Side-chain edits at the interface between a nanobody and UbiX

UbiX is a flavin prenyltransferase, an enzyme that makes a modified flavin cofactor. The target sequence used here was: MTALNKNRLIIGISGASGIIYGLTLLQILKNLGDTKRPELHLVMSRSAEITLAYETKMKIKEVHQLADVVHANKDISASIASGSFKTDGMIIAPCSMKTLAEIASGVTNNLISRAADVTLKERRRLVCLTRETPLHTGHIKNMLALSEMGGIVAPPVPAFYAQPETIDDIVEHTAGRILDLFDIEVGLVKRWKDS

The binder was a nanobody of 123 residues, which started as: QVQLVESGGGLAQAGGSLRLSCAASGRLSVNYNMAWFRQPPGKEREFVAAGLLLIDETYYADSVKGRFTISRDNAKNTVYLQMNSLKPEDTAVYYCAAGKFGVVYSPSDADYWGQGTQVTVSS

A model of the two together, with the target as the first chain:
Amino acid sequence: MTALNKNRLIIGISGASGIIYGLTLLQILKNLGDTKRPELHLVMSRSAEITLAYETKMKIKEVHQLADVVHANKDISASIASGSFKTDGMIIAPCSMKTLAEIASGVTNNLISRAADVTLKERRRLVCLTRETPLHTGHIKNMLALSEMGGIVAPPVPAFYAQPETIDDIVEHTAGRILDLFDIEVGLVKRWKDS
Amino acid sequence: QVQLVESGGGLAQAGGSLRLSCAASGRLSVNYNMAWFRQPPGKEREFVAAGLLLIDETYYADSVKGRFTISRDNAKNTVYLQMNSLKPEDTAVYYCAAGKFGVVYSPSDADYWGQGTQVTVSS
């Protein structure tokens, strides 16, 4: 019997344009199959649910089926809100400047920000795909604060050295690089000078 | 550049079976969902089957429910259409289609099409 990955990974999807990053992560992880993927815990903000309906044909029910456990963003008593509930960490994709600010300042009045706070205090990996341009000083200060707390600030900047031909190539390469941070290799990353 | 390639078409007797395959010749984003359409002689292209196969959701035209099954090979982005209890009315060119996010129900939902494979069912 090959050992299974029994650990858990939290996917947070905050509002605003760019929900494709969170969806692509979920689909890539689901495509790994049950023996390779972690147990997936999904939290979507209400604004992310609205954006899903506006930007895609996917129904919220279909997105939920990509995850193993779905948590309501208002449910701050959920399992992922507790440090005793072991996980490999959390990815927030996309991460709005509001969510970044909440995490940087320790405001945990919703489950996405609470689970991120728990991830940081337990010294587990937190990766935030921060999406905002241009940036003002407040944004930069919050990114610095996140980094100083051990979070990974990972704006979804295209890797043109990978020679993408489609938007999907760009998004999937970004998703693959993010999953590398959790030692989940999915074969989507062109390694610099490894080709 | 992605190309969809159908195979498995041919001649069958009424009541018989065929299995169609559709494979991408390039890399297709994990966000793509696959579907089968058909174009009977002298008719417009019509929906046959579609899947959100990562979550095991499948959809069928009423005319093929219970006789046709869409499935995939998880190891290789290959989609199949198992066609059982074939009828002469199933005679058509069968097309594989792919579209991003959501179910591919109509031709306008598809970004990629195969060249088609002929299925002929004799009485």

The site on UbiX comprised helical residues from I20 to N31, from E62 to L66, and D168 and E172, together with loops that included T56, K57 and M58. It thus offered hydrophobic, polar and charged side chains close together. Residues were numbered sequentially along each chain, not by an antibody scheme. All structures were modelled, so every effect on binding is a prediction and not a measurement. Each design made one edit to the template, meaning the best design up to that point.

The K100S variant was predicted to bind the target better. In CDR3, the lysine had lain against target D168 and formed a salt bridge with it, whereas the serine made a backbone hydrogen bond to target K57. Binder D109 lost its salt bridge to K57, but CDR1 gained contacts: binder N31 with target T24 and Q27, and binder Y32 with D168. Removing the long lysine may have let CDR1 settle closer. This design became the template.

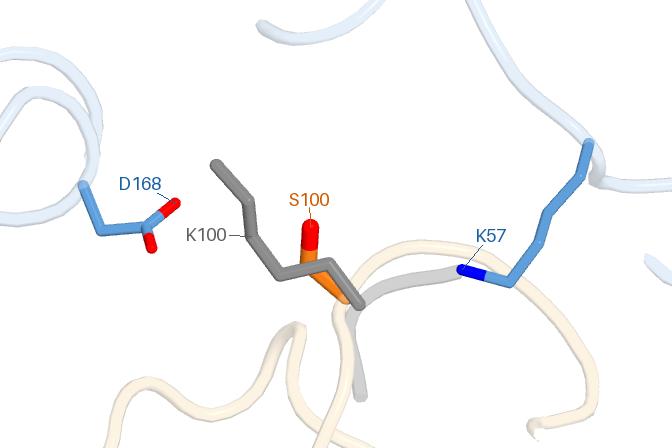
K100S beside target K57 and D168, with the old side chain in gray, the new one in orange and target residues in blue. In every panel, a dashed line is a polar contact in that particular model; the description keeps to bonds found in a majority of the models.

With N31K applied to the binder, predicted binding fell sharply. The CDR1 asparagine had rested on target T24 and hydrogen-bonded to T24 and Q27. With lysine, no reliable binding arrangement emerged, so no new contacts could be read. A flexible, charged side chain was perhaps a poor substitute for a neutral amide against this helix.

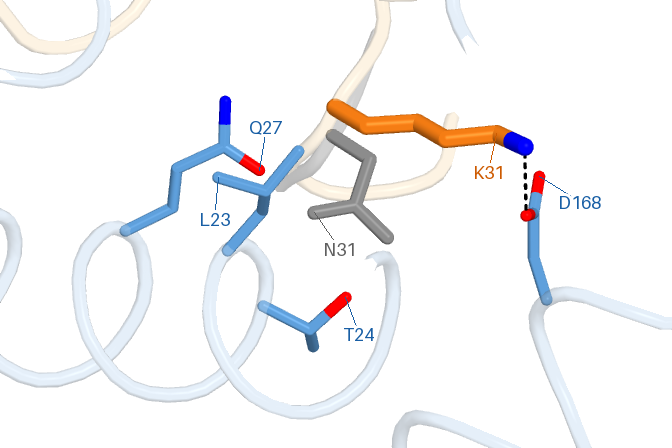
N31K with target L23, T24, Q27 and D168.

The L54S variant was expected to bind far less tightly than the template. This CDR2 leucine had covered target Q27, N31 and L66, while serine only grazed target K30 and N31. Binder V30 and I55 also lost contacts, despite small gains elsewhere. Serine was probably too small and polar to fill the space between these two target helices.

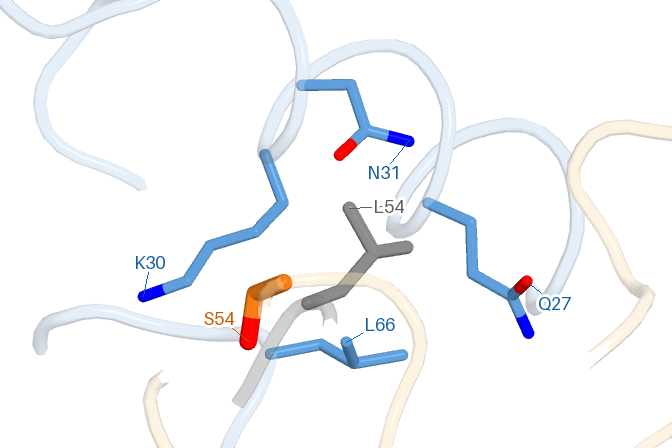
L54S with target Q27, K30, N31 and L66.

S29R was predicted to leave the binder much less able to bind. The CDR1 serine had sat against target D168 and hydrogen-bonded to E172. Arginine might seem a natural partner for these acids, yet the complex could not be modelled with confidence. The likeliest inference was that there was too little room for it.

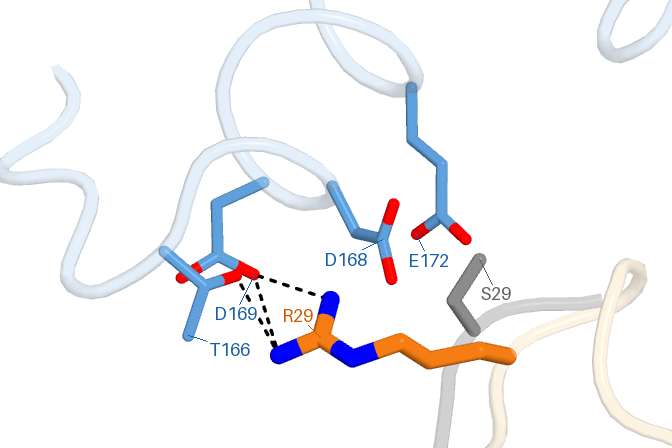
S29R with target T166, D168, D169 and E172.

For L53F, the computed result was that binding improved. Neither leucine nor phenylalanine at this CDR2 position kept a consistent contact with the target, although the neighbouring binder L54 gained one with target K30. The ring may have helped to shape the loop, but the contacts did not establish a cause. The edit was carried into the template.

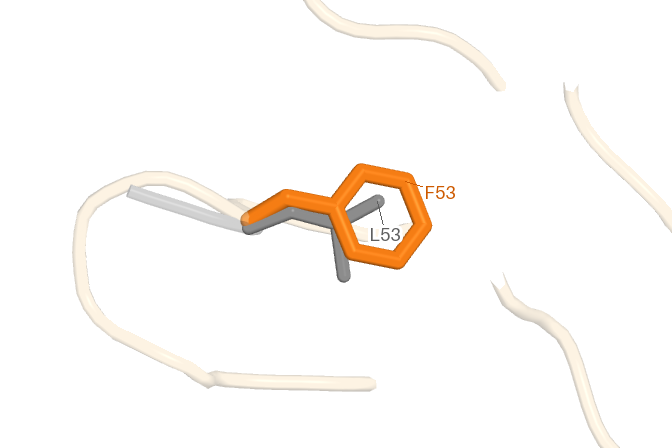
L53F, with no target residue near enough to be drawn.

The I55V variant was predicted to bind worse. The CDR2 isoleucine had reached target E62, Q65 and L66, but valine, one carbon smaller, touched only Q65. Binder L54 also lost its contact with target K30. The extra reach of isoleucine appeared to matter on this helix.

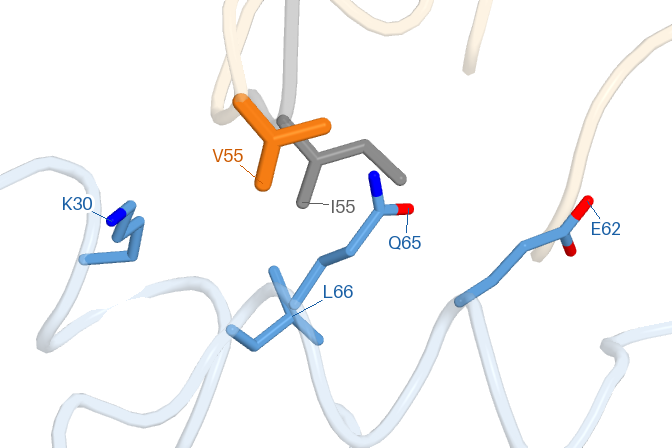
I55V with target K30, E62, Q65 and L66.

When D109F was introduced, modelled binding dropped steeply. The CDR3 aspartate had lain against target K57, and its replacement left no dependable model of the complex. Even without a steady salt bridge, a negative charge beside that lysine probably suited the site better than a bulky, uncharged ring.

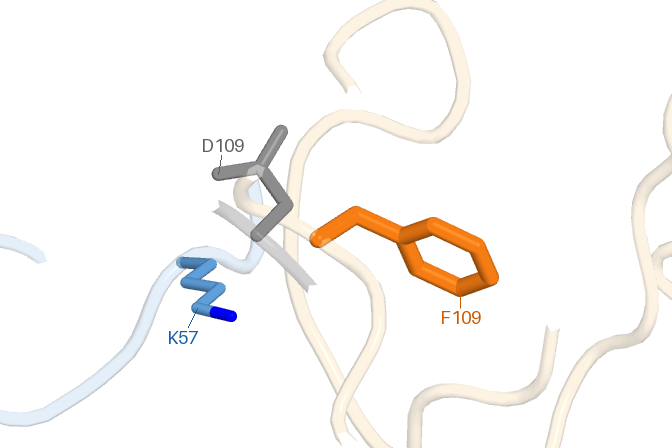
D109F with target K57.

The G102V variant was expected to bind much more weakly than the template. The CDR3 glycine had only brushed target K57, M58 and E62. Valine pressed against K57, and binder S100 and F101 both lost their backbone hydrogen bonds to that residue. A new hydrogen bond from S100 to target D168 and a restored salt bridge from D109 to K57 did not compensate. The added side chain seemed to displace the loop.

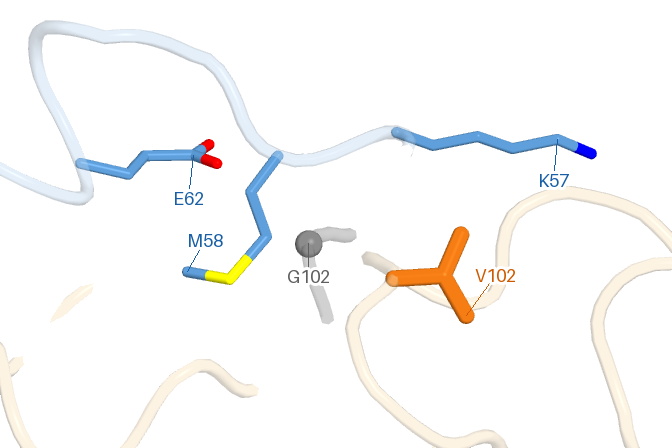
G102V with target K57, M58 and E62.

G102E was predicted to leave the binder far less capable of binding. In place of glycine's light contacts, glutamate gave no trustworthy placement on the target. Its charge may have been unwelcome near target E62, but since neutral valine also fared badly, a need for glycine's small size or backbone freedom better explained both results.

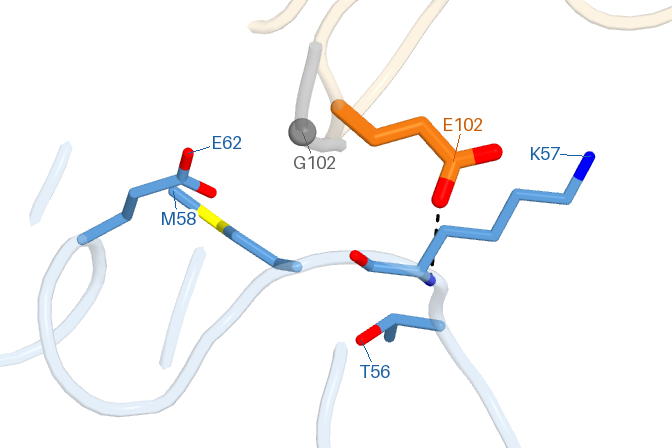
G102E with target T56, K57, M58 and E62.

The prediction for V103E was that binding deteriorated greatly. This CDR3 valine had made only glancing contact with target K57 and E62, and glutamate brought a negative charge close to the latter. Binder N31 also lost its contacts with target T24 and Q27, suggesting that repulsion at one point disturbed the fit farther away.

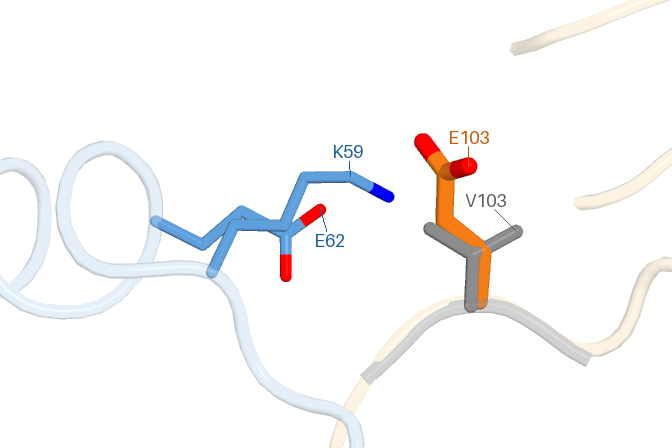
V103E with target K59 and E62.

The D109E variant brought no predicted gain or loss. Glutamate lay against target K57 just as aspartate had. Set beside the phenylalanine result, this suggested that the acidic character mattered more than the exact length. The template kept its aspartate.

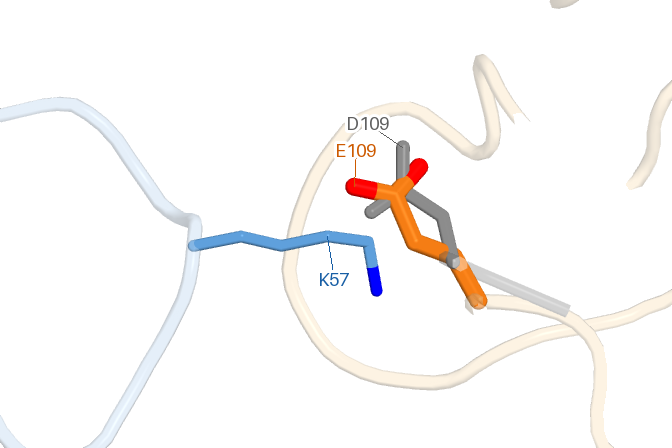
D109E with target K57.

With Y32W in place, computed binding went down. In the template, this CDR1 tyrosine made only marginal contact with target D168. Tryptophan both leaned on D168 and hydrogen-bonded to it, but binder N31 lost its hydrogen bond to target Q27. The larger ring may have gained its contacts at its neighbour's expense.

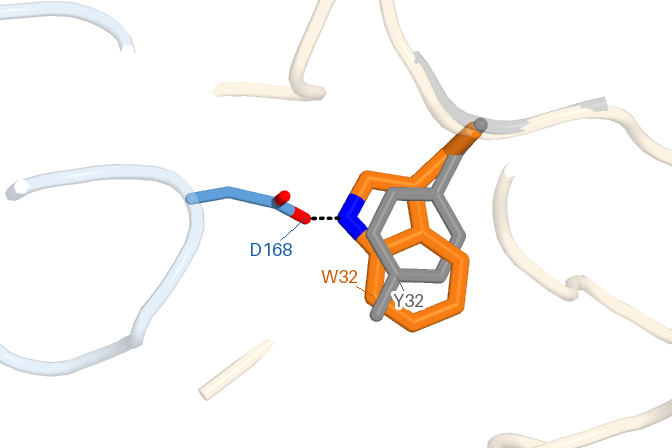
Y32W with target D168.

The R27K variant was expected to bind about as well as the template. The CDR1 arginine had by then only skimmed target E172 and L188, and lysine made no lasting contact. This peripheral position seemed to accept either basic residue, and arginine was retained.

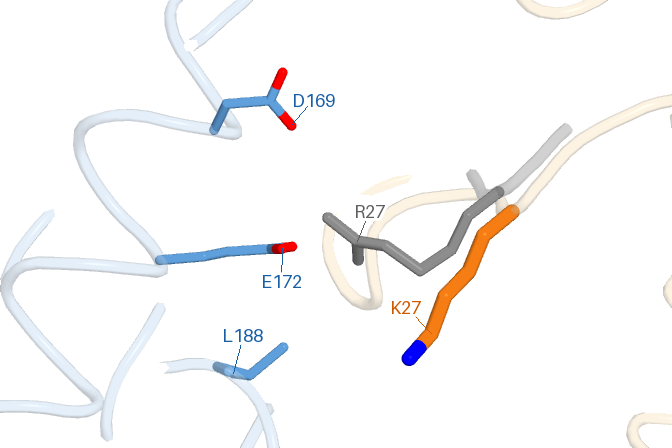
R27K with target D169, E172 and L188.

F101Y was predicted to leave the binder less able to bind. The CDR3 phenylalanine had nestled among target I20, L23, T56 and M58, with a backbone hydrogen bond to K57. Tyrosine added hydrogen bonds to T24 and D168 and bonded to the M58 backbone, but gave up the packing on M58 and the bond to K57. Binder N31 also lost a hydrogen bond to D168. The hydroxyl probably shifted the ring in its largely hydrophobic pocket and competed with CDR1 for polar partners.

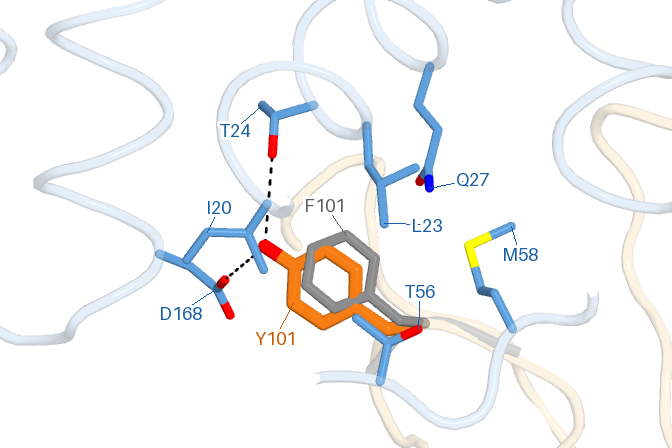
F101Y with target I20, L23, T24, T56, M58 and D168.

For I55H, the modelled outcome was a large deterioration in binding. Histidine kept isoleucine's contacts with target Q65 and L66 and exchanged packing on E62 for a hydrogen bond to its backbone. However, binder L54 lost contact with L66, and binder N31 lost its packing on target T24 and its bond to D168. Together with valine, this suggested that the position needed both the reach and the aliphatic shape of isoleucine.

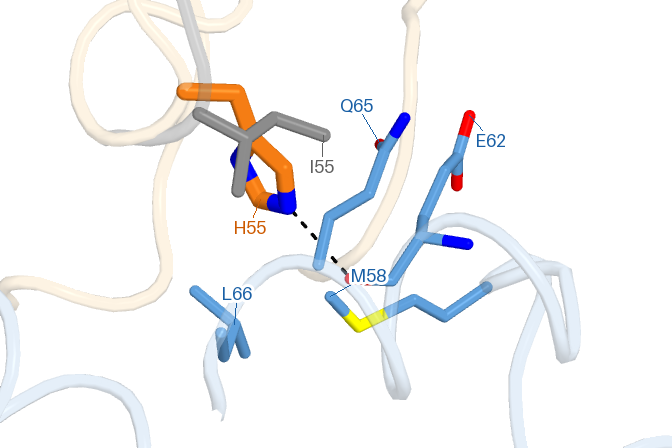
I55H with target M58, E62, Q65 and L66.

The L52F variant was predicted to be a better binder. The CDR2 leucine had touched only target E62, whereas phenylalanine also reached M58, whose sulfur-containing side chain is a good partner for aromatic rings. Binder F101 now bonded to target K57 backbone to backbone, binder Q1 gained a backbone hydrogen bond to target E165, and binder S29 traded its hydrogen bond with target E172 for packing. Fuller coverage of M58 plausibly drove the gain, and this design became the template.

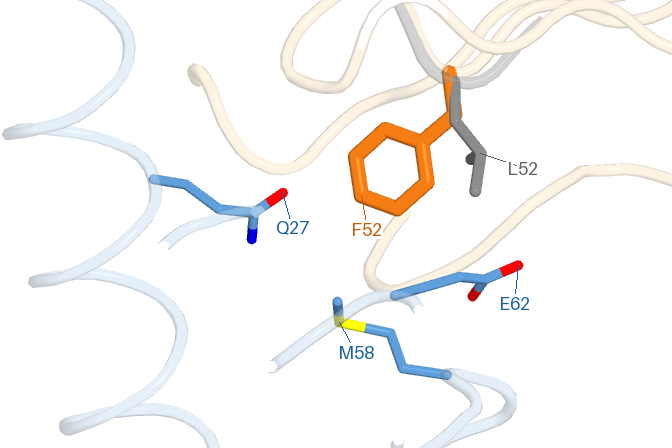
L52F with target Q27, M58 and E62.

When N31Y was applied to the binder, predicted binding stayed about level. The asparagine had hydrogen-bonded to target T24, Q27 and D168. Tyrosine kept only the bond to D168, but lay against T24, D168 and V171. Nearby, binder S29 regained its bond to target E172 while V30 lost its own. Added packing seemed to offset the lost bonds, which also implied that size alone had not been lysine's problem here. The template was unchanged.

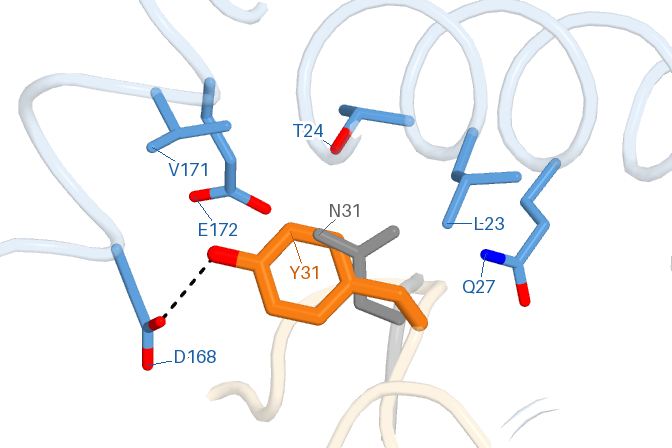
N31Y with target T24, Q27, D168 and V171.

The F52I variant was expected to bind far less tightly than the template. Isoleucine kept the contact with target E62 but no longer reached M58, and binder F101 lost its backbone-to-backbone hydrogen bonds with target K57 and M58. As neither leucine nor isoleucine had spanned both M58 and E62, the ring appeared to help hold CDR2 and CDR3 against this part of the target.

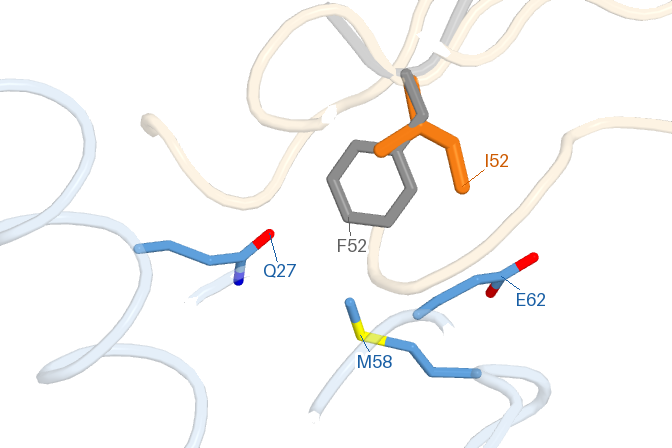
F52I with target Q27, M58 and E62.

The best design overall combined K100S, L53F and L52F. It was predicted to bind far better than the starting nanobody, with a confidently modelled interface, and its sequence was: QVQLVESGGGLAQAGGSLRLSCAASGRLSVNYNMAWFRQPPGKEREFVAAGFFLIDETYYADSVKGRFTISRDNAKNTVYLQMNSLKPEDTAVYYCAAGSFGVVYSPSDADYWGQGTQVTVSS

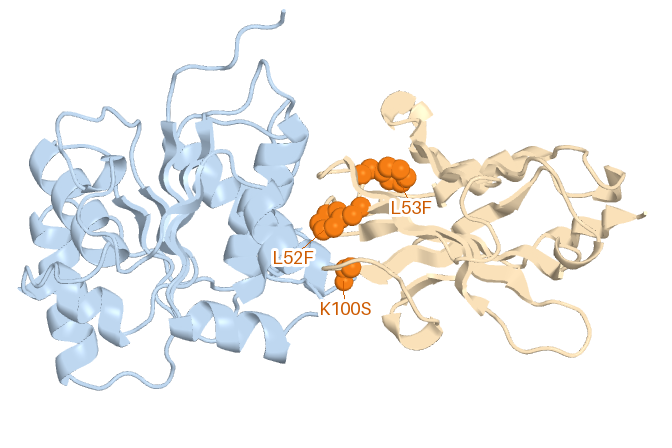
The whole final complex, with the target in pale blue, the binder in pale orange and the side chains that differ from the start as orange spheres.

Taken together, the predictions favored a binder that covered the hydrophobic parts of the site closely. They favored phenylalanine at binder position 101 for the pocket of target I20, L23, T56 and M58, and another at 52 spanning M58 and E62. Leucine at 54 and isoleucine at 55 suited the helical surfaces around target Q27, L66 and Q65, and phenylalanine at 53 seemed to help indirectly. In CDR3, serine at 100 and glycine at 102 accompanied close backbone bonding to the target K57 loop, with either acid at 109 beside that lysine. In CDR1, the models preferred a small serine at 29, asparagine or tyrosine at 31 and tyrosine at 32, facing target T24, Q27, D168 and E172. They disfavored long basic side chains at 29, 31 and 100, smaller or more polar replacements at 54 and 55, bulk at 102, and negative charge near target E62. An added hydrogen bond was not in itself a predicted gain when it came at the cost of neighbouring contacts.